# Mutating a minibinder against a cofactor biosynthesis protein

The target was a bacterial dinitrogenase iron-molybdenum cofactor biosynthesis domain-containing protein.

Target sequence: MKIAITAHGEDRQATVDSRFGRADYFVLYDEEKDAWTALPNTQNLEAAHGAGIQAGQTLAKTGARVLITGHVGPKAFKVLQAEQIAMYSLGEMNGTAAEALAAFQSGKLTAIAVPNALDMKK

Starting binder sequence: SKSPEEITKEATLELIEELGRPPKPEEVAKRIFEKYGDVLGLKDEEDALEFIYDDGIEIYEELVEEFENQ

The two are predicted to dock like this:
């Protein structure tokens, strides 16, 4: 299973990025290989809008099944859900990608289980 | 031209003053769509909401937190 984490840099020690669509990198952990890779989020520079939708499509091509990020817009959520990518919130975490993975593996992160970008919008 | 952060900040601050409370993201999205929808190429308010989540959510949350900490 591959787990994607939005981050400001390309390795496991990079600080997590709360942005999804405009995140600098996806840092990927492959559980089967016990290996870390990184994918620059290059559409970040090319999209006038809809970055989250495009990022979701890009992430689906990696074979990731889990996304750890801070915020997911309603349209990006629909793309990720359709691709059967489970979403987990960083909450207020500002640590490294490795720390975010550990928090996910220990069950400490809250799942984004509904189009709950709306729940932040009282 | 204004950055996405500046657009979101402007809309959020306008609504704070008008409402006397932090606006909901949907309220900010409606304002952005009304003022900047054509310029930004947004098709509807949901596009404006997605714009906030992509480019404005950090400044929006900062302003809401500042209001709540007064």
């Amino acid at each position: 299973m591959k787990i994607a984490i939005t981050a400001h840099g390309e390795d496991r020690q990079a600080t997590v990025d709360s942005r999804f669509g405009r995140a600098d990198y996806f840092v990927l952990y492959d559980e089967e290989k016990d290996a870390w890779t990184a994918l620059p989020n290059t559409q970040n520079l090319e999209a006038a809008h809809g970055a989250g939708i495009q990022a979701g499509q890009t992430l689906a091509k990696t074979g990731a099944r889990v996304l750890i990020t801070g915020h997911v817009g309603p349209k990006a959520f629909k793309v990720l859900q359709a691709e059967q990518i489970a979403m987990y919130s960083l909450g207020e975490m500002n640590g490294t990608a490795a720390e975010a993975l550990a928090a996910f593996q220990s069950g400490k992160l809250t799942a984004i289980a509904v189009p709950n970008a709306l729940d932040m919008k009282k | 031209s204004k950055s996405p952060e500046e657009i979101t900040k402007e809309a959020t601050l306008e609504l704070i003053e008008e409402l006397g409370r932090p606006p909901k993201p949907e309220e900010v999205a409606k304002r952005i769509f009304e003022k900047y929808g054509d310029v930004l190429g947004l098709k509807d308010e949901e596009d404006a909401l997605e714009f906030i989540y992509d480019d404005g959510i950090e400044i929006y949350e900062e302003l809401v937190e500042e209001f709540e900490n007064q």

All structures and binding effects were computed rather than measured, and they may be mistaken.

## Round 1

Pro25Val and Asp55Tyr were made in the starting binder. Pro25, in helix 2, had no steady target contact, while Asp55, in helix 3, formed a salt bridge with target Arg22. The variant was predicted to engage the target less strongly than the starting design, which remained the incumbent. It could not be placed with confidence. Losing the charge pair was a plausible cause, although neither mutation was tested alone.

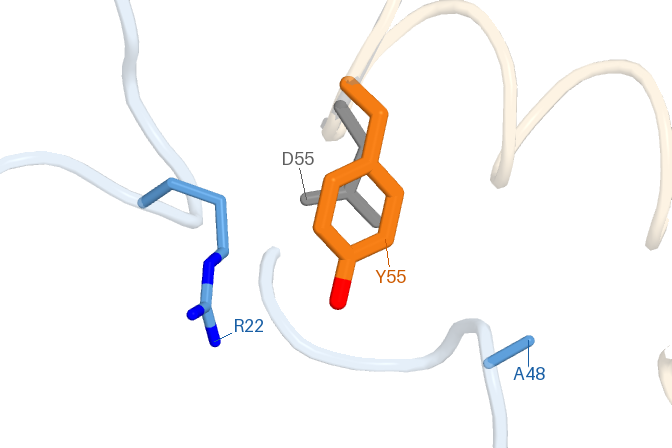
Asp55Tyr beside target Arg22 and Ala48, with the old side chain gray, the new one orange and target residues blue. Dashes in these pictures mark polar contacts in a single prediction; the text counts only contacts that most of the models share.

## Round 2

Glu46Phe, Glu50Ala and Asp54Tyr replaced three acids in binder helix 3. Glu46 had touched target Lys75 and paired with Lys78. Glu50 had hydrogen-bonded to the target backbone at Lys75 and Ala76, and Asp54 at Ala51 and Gly52. In the model, the combination seemed to hurt binding severely. No reliable pose emerged, perhaps because several polar anchors vanished together.

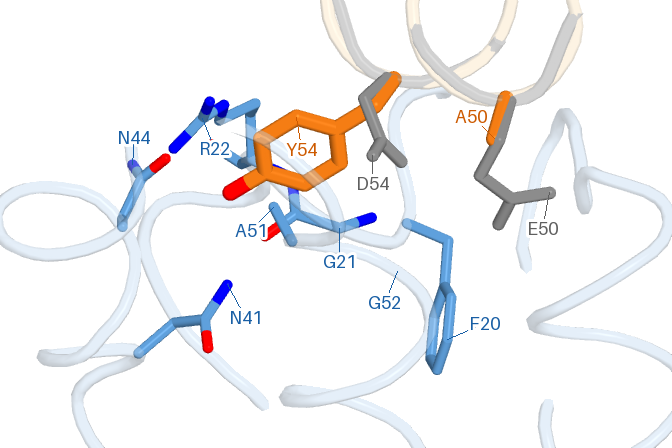
Glu50Ala and Asp54Tyr laid onto the incumbent's pose, near target Arg22, Ala51 and Gly52.

## Round 3

The binder received Tyr53Val, Ile57Val and Glu61Gln. Tyr53 had rested on target His71, Val72, Gly73 and Ala117, hydrogen-bonding to the Ala117 backbone. Ile57 had packed against target His71, and Glu61 had hydrogen-bonded to it. Modeling suggested that the binder gained affinity, and this variant became the incumbent.

Val53 kept the same packing partners without the hydrogen bond, Val57 met target Leu118, and Gln61 only grazed target His71 and Asp119. Binder Glu58 lost its bond to target Ser18. Nonpolar packing may have suited these loops better than the lost polar contacts, but no single mutation could be credited.

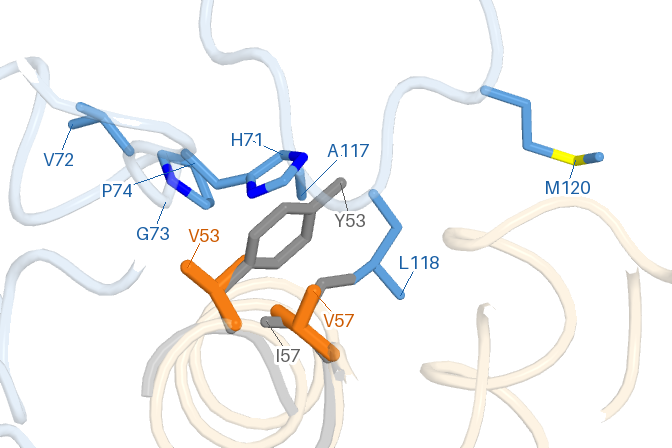
Tyr53Val and Ile57Val against target His71, Val72, Gly73, Ala117 and Leu118.

## Round 4

Glu50Arg reversed the charge of a binder residue that lay against target Gly73 and Lys75 and bonded to the backbone of Lys75 and Ala76. The variant was predicted to be a far weaker binder than the incumbent. Its placement was uncertain. Those target residues begin a helix, where exposed backbone NH groups favor an acceptor such as carboxylate, a role arginine probably could not fill.

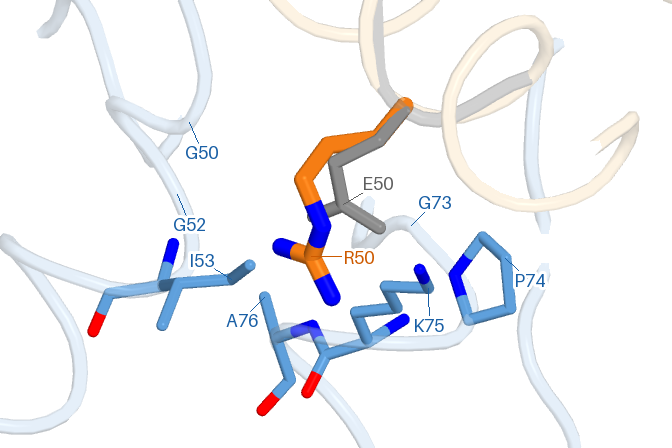
Glu50Arg superimposed on the incumbent's pose, with target Gly73, Lys75 and Ala76.

## Round 5

Glu46Asp, Asp54Phe and Tyr60Phe were combined in the binder. Glu46 had contacted target Pro74 and Lys78, Asp54 the target backbone at Ala51 and Gly52, and Tyr60 target Leu118. This variant was expected to engage the target much less strongly than the incumbent did. There was no dependable pose to inspect. Phenylalanine's inability to replace the hydrogen bonds of Asp54 offered one explanation, though the other mutations may have contributed.

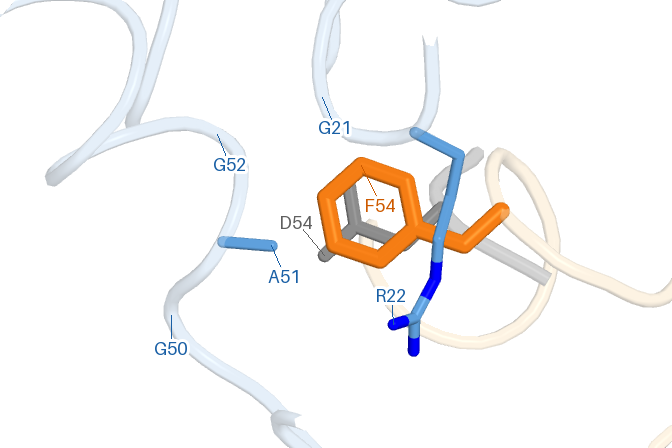
Asp54Phe near target Arg22, Ala51 and Gly52.

## Round 6

Pro25Tyr, Leu49Phe and Val53Thr altered three nonpolar binder residues. Pro25 had touched target Leu118, Leu49 target Pro74 and Ala117, and Val53 the target's His71 to Gly73 stretch and Ala117. The mutations appeared to hurt predicted binding.

Tyr25 now met target Ala117, Phe49 lay on target Pro74 and Leu118, and Thr53 kept valine's partners. Binder Gly41 gained a backbone hydrogen bond to target His49. These contacts did not explain the decline, though burying threonine's hydroxyl may have carried a cost.

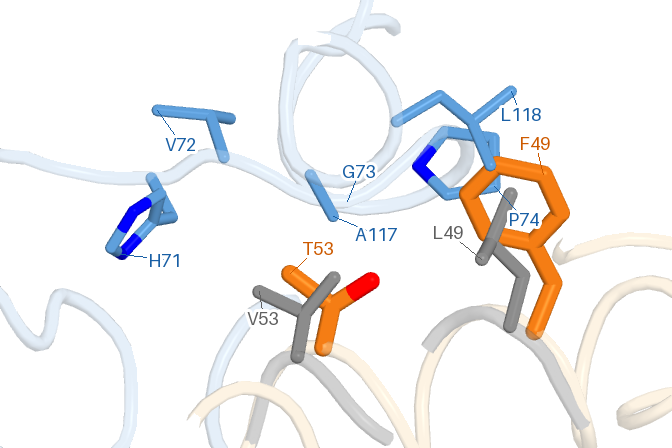
Val53Thr and Leu49Phe among target His71, Pro74, Ala117 and Leu118.

## Round 7

The binder mutations were Glu50Asp, Asp54Asn and Tyr60Arg. Glu50 had bonded to the target backbone at Lys75 and Ala76, Asp54 had done so at Ala51 and Gly52, and Tyr60 had leaned on target Leu118. Modeling indicated a large loss of affinity. No trustworthy pose resulted. Neutralizing position 54 or placing a charge beside the target leucine could have been responsible, but this round could not separate the three effects.

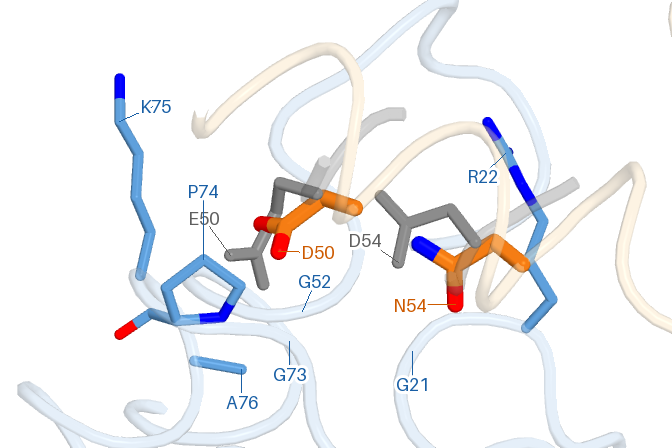
Glu50Asp and Asp54Asn with target Arg22, Gly52, Lys75 and Ala76.

## Round 8

Val53Gln and Tyr60Val changed the binder residues covering target His71, Val72, Gly73 and Ala117, and target Leu118, respectively. The result was computed to be a much weaker binder than the incumbent. The model did not settle on a pose. Glutamine's amide may have been too polar for its site, and the smaller Val60 may have given up useful packing.

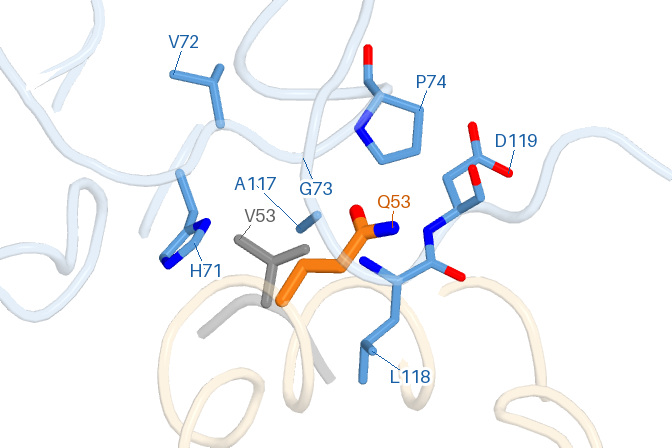
Val53Gln facing target His71, Val72, Gly73 and Ala117.

## Round 9

Val53Pro and Val57Gly were introduced into binder helix 3, where Val53 had sat against target His71 to Gly73 and Ala117, and Val57 against target Leu118. The variant was predicted to engage the target far more weakly than the incumbent. It could not be positioned reliably. Proline interrupts helical hydrogen bonding and glycine adds flexibility, so the pair probably destabilized the main binding helix.

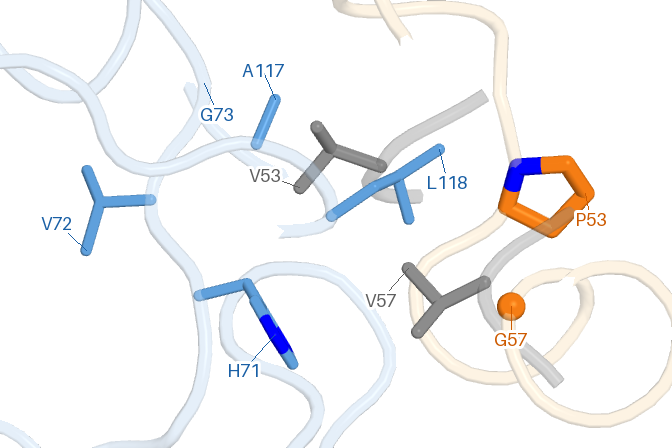
Val53Pro and Val57Gly laid onto the incumbent's pose, beside target His71, Ala117 and Leu118.

## Round 10

Glu46Phe was paired with Asp54Glu. Binder Glu46 had touched target Pro74 and formed a salt bridge with Lys78, while binder Asp54 had bonded to the target backbone at Ala51 and Gly52. The calculation suggested that the pair hurt binding.

Phe46 kept the proline contact but lost the bridge. Glu54 retained the backbone bonds, added one to target Gly50 and paired with target Arg22. The lost bridge, or the cost of ordering a longer side chain, may have outweighed these additions.

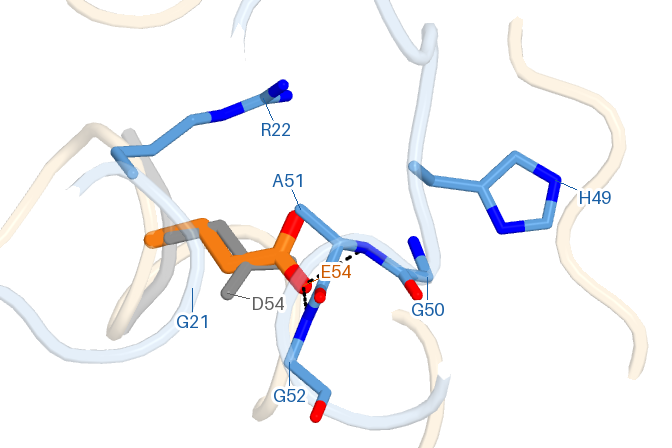
Asp54Glu with target Arg22, Gly50, Ala51 and Gly52.

## Round 11

Glu50Lys put an amine where the binder's carboxylate had accepted backbone hydrogen bonds from target Lys75 and Ala76. According to the model, the binder lost a great deal of affinity. No credible pose was found. Like arginine, lysine cannot accept those bonds, and its charge was probably unwelcome near the start of the target helix and Lys75.

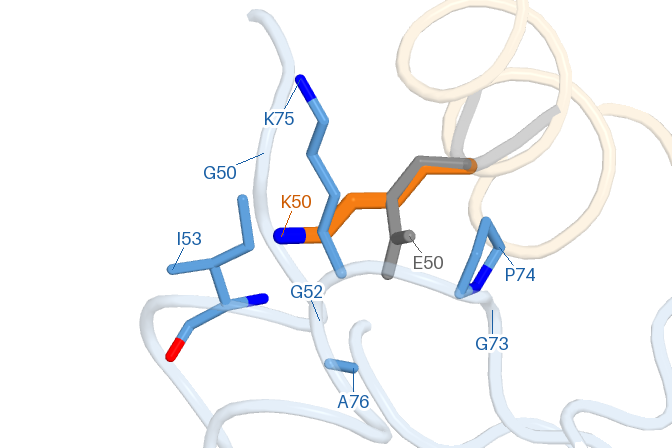
Glu50Lys overlaid on the incumbent's pose, near target Pro74, Lys75 and Ala76.

## Round 12

Glu50Asp, on its own, shortened the binder acid that touched target Gly73 and Lys75 and bonded to the backbone of Lys75 and Ala76. The variant was predicted to be a stronger binder and replaced the incumbent.

Asp50 preserved these contacts and added packing against target Pro74. A shorter, less flexible side chain may have capped the target helix more snugly. In hindsight, the loss in round 7 probably involved Asp54Asn, Tyr60Arg or both.

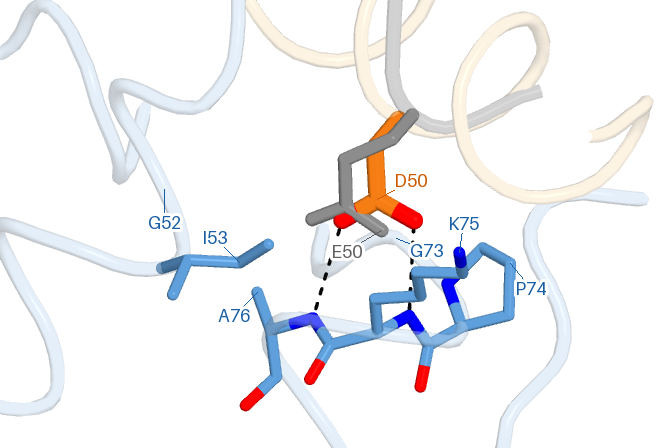
Glu50Asp beside target Gly73, Pro74, Lys75 and Ala76.

## Round 13

Asp54Tyr replaced the binder acid that rested on target Ala51 and hydrogen-bonded to the backbone there and at Gly52. The variant was computed to engage the target much less strongly than the incumbent. Its pose was unresolved. With no other mutation involved, the loss belonged to this position, where a bulky ring presumably could not mimic a compact carboxylate.

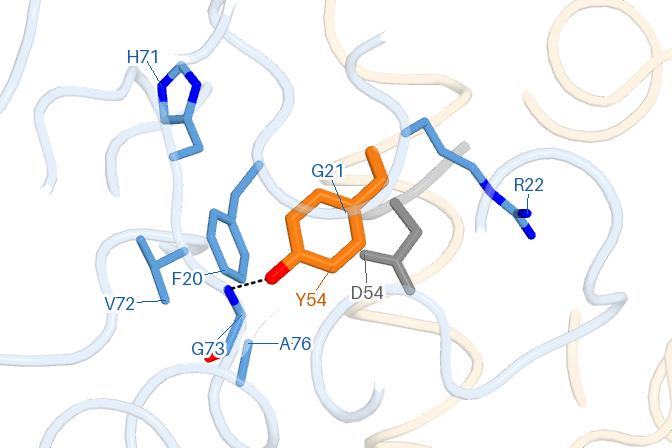
Asp54Tyr with target Phe20, Gly21, Arg22 and His71.

## Round 14

Glu46Gly and Val53Phe were made together in the binder. Glu46 had touched target Pro74 and Lys75 and paired with Lys78, while Val53 had covered target His71, Val72 and Gly73. The mutations seemed to help predicted binding, and both were carried forward.

Phe53 kept valine's partners and also reached target Pro74, Asn116 and Leu118, whereas Gly46 merely brushed target Lys75. Binder Glu26 gained a hydrogen bond to target Asn116, while binder Asp47 and Leu49 stopped packing against target Lys75 and Ala117, respectively. A nonpolar ring spanning both target loops was a plausible source of the gain, but its effect was not isolated from that of Gly46.

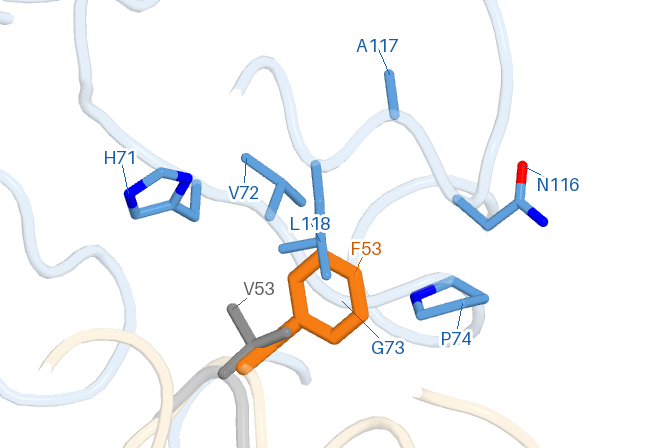
Val53Phe among target His71, Val72, Gly73, Pro74, Asn116 and Leu118.

## Round 15

Glu26Asn, Leu40Ser and Leu42Arg altered binder helix 2 and the following loop. Glu26 had bonded to target Asn116, while Leu40, through a backbone hydrogen bond, and Leu42, through packing, had held target His49. Modeling pointed to a steep drop in affinity. The variant had no convincing placement. Polar replacements for the leucines may have loosened the binder's fold or its hold on the histidine, though the individual effects remained unknown.

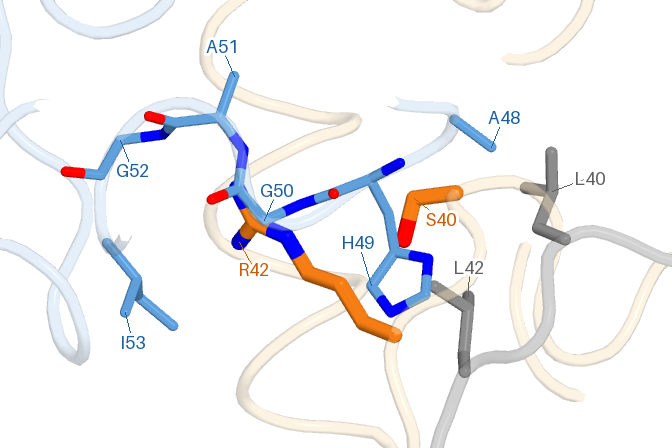
Leu40Ser and Leu42Arg laid onto the incumbent's pose, near target Ala48, His49 and Gly50.

## Round 16

Asp50Arg exchanged the binder acid that lay along target Gly73 to Lys75 and bonded to the backbone of Lys75 and Ala76. The variant was expected to be a far weaker binder than the incumbent. No pose could be trusted. As in rounds 4 and 11, a cation probably could not cap the target helix.

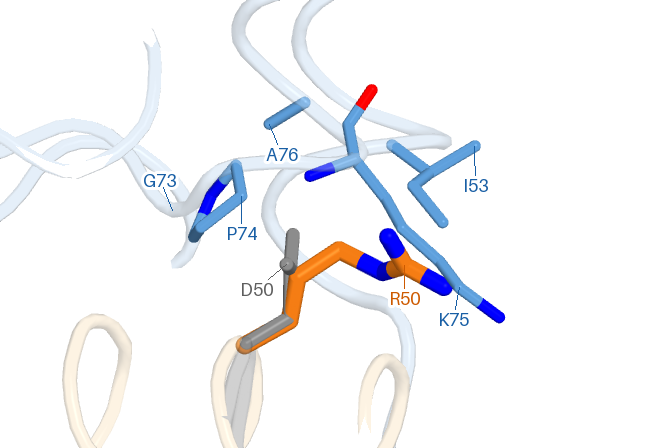
Asp50Arg superimposed on the incumbent's pose, with target Gly73, Pro74, Lys75 and Ala76.

## Round 17

Phe53His changed the binder ring that touched target His71 to Pro74, Asn116 and Leu118. The variant was predicted to engage the target far less strongly than the incumbent did. His53 retained only target Val72, Gly73 and Leu118, although binder Ile52 also picked up that leucine. The smaller, more polar ring likely covered the patch less well and cost more to remove from water.

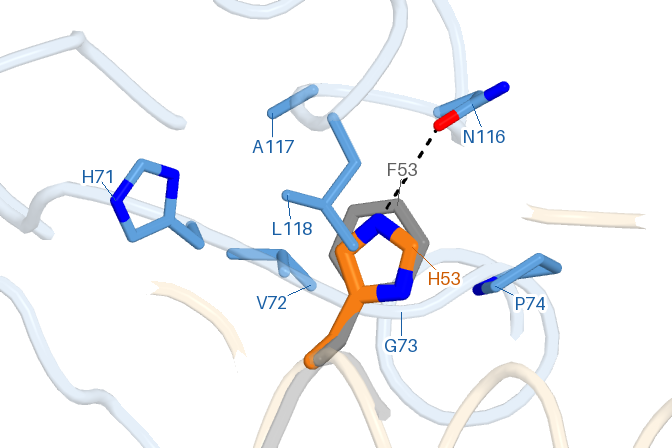
Phe53His beside target His71, Val72, Gly73, Pro74, Asn116 and Leu118.

## Round 18

Leu49Tyr enlarged a binder side chain that rested on target Pro74. In the prediction, it seemed to hurt binding. Tyr49 still touched the proline and gained no new partner, while binder Glu26 lost its hydrogen bond to target Asn116. The larger ring may have disturbed the neighboring interface.

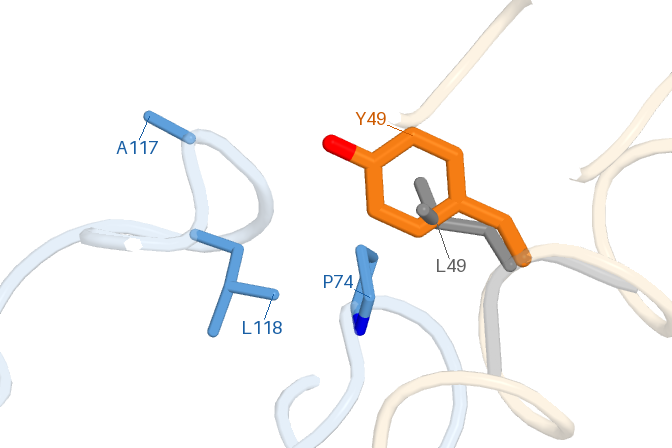
Leu49Tyr near target Pro74, Ala117 and Leu118.

## The final design and what the target favored

The best design was the incumbent from round 14, predicted to bind far better than the start and modeled with a confident interface. It carried Glu46Gly, Glu50Asp, Tyr53Phe (by way of valine), Ile57Val and Glu61Gln.

Final binder sequence: SKSPEEITKEATLELIEELGRPPKPEEVAKRIFEKYGDVLGLKDEGDALDFIFDDGVEIYQELVEEFENQ

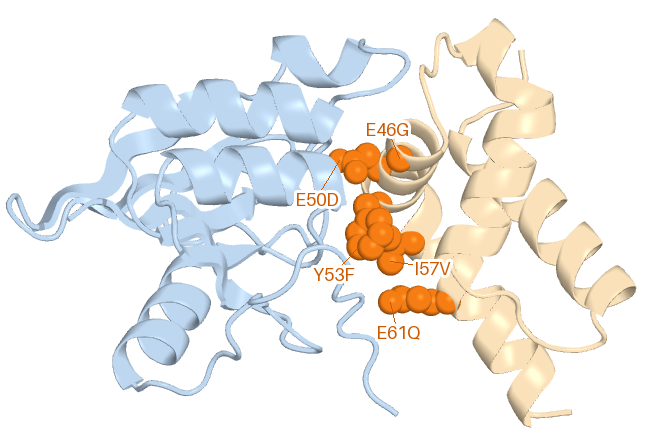
The final complex, with the target pale blue, the binder pale orange and side chains that differ from the start as orange spheres.

The predictions favored a binder helix presenting two short acids around a hydrophobic residue. At binder position 50, aspartate did better than glutamate against the backbone of target Lys75 and Ala76. At 54, aspartate met the backbone of target Ala51 and Gly52, and every variant replacing it fared worse, although only tyrosine was tested alone. At 53, the favored design used phenylalanine to span target His71 to Pro74, Asn116 and Leu118.

Around this center, binder Leu49 covered target Pro74, and binder Pro25 and Val57 gave target Leu118 nonpolar partners. Binder residues 40 to 42 held target His49. Among the binder's other acids, Asp55 paired with target Arg22, Asp44 and Asp47 paired with target Lys75, and Glu26 bonded to target Asn116. The salt bridge from binder position 46 was dispensable, at least alongside Phe53.

The predictions argued most directly against a positive charge at binder position 50, histidine at 53, and tyrosine at 49 or 54. Less directly, combined mutations argued against other polar residues at 53, helix breakers at 53 and 57, loss of the acid at 55, and polar replacements for Leu40 and Leu42.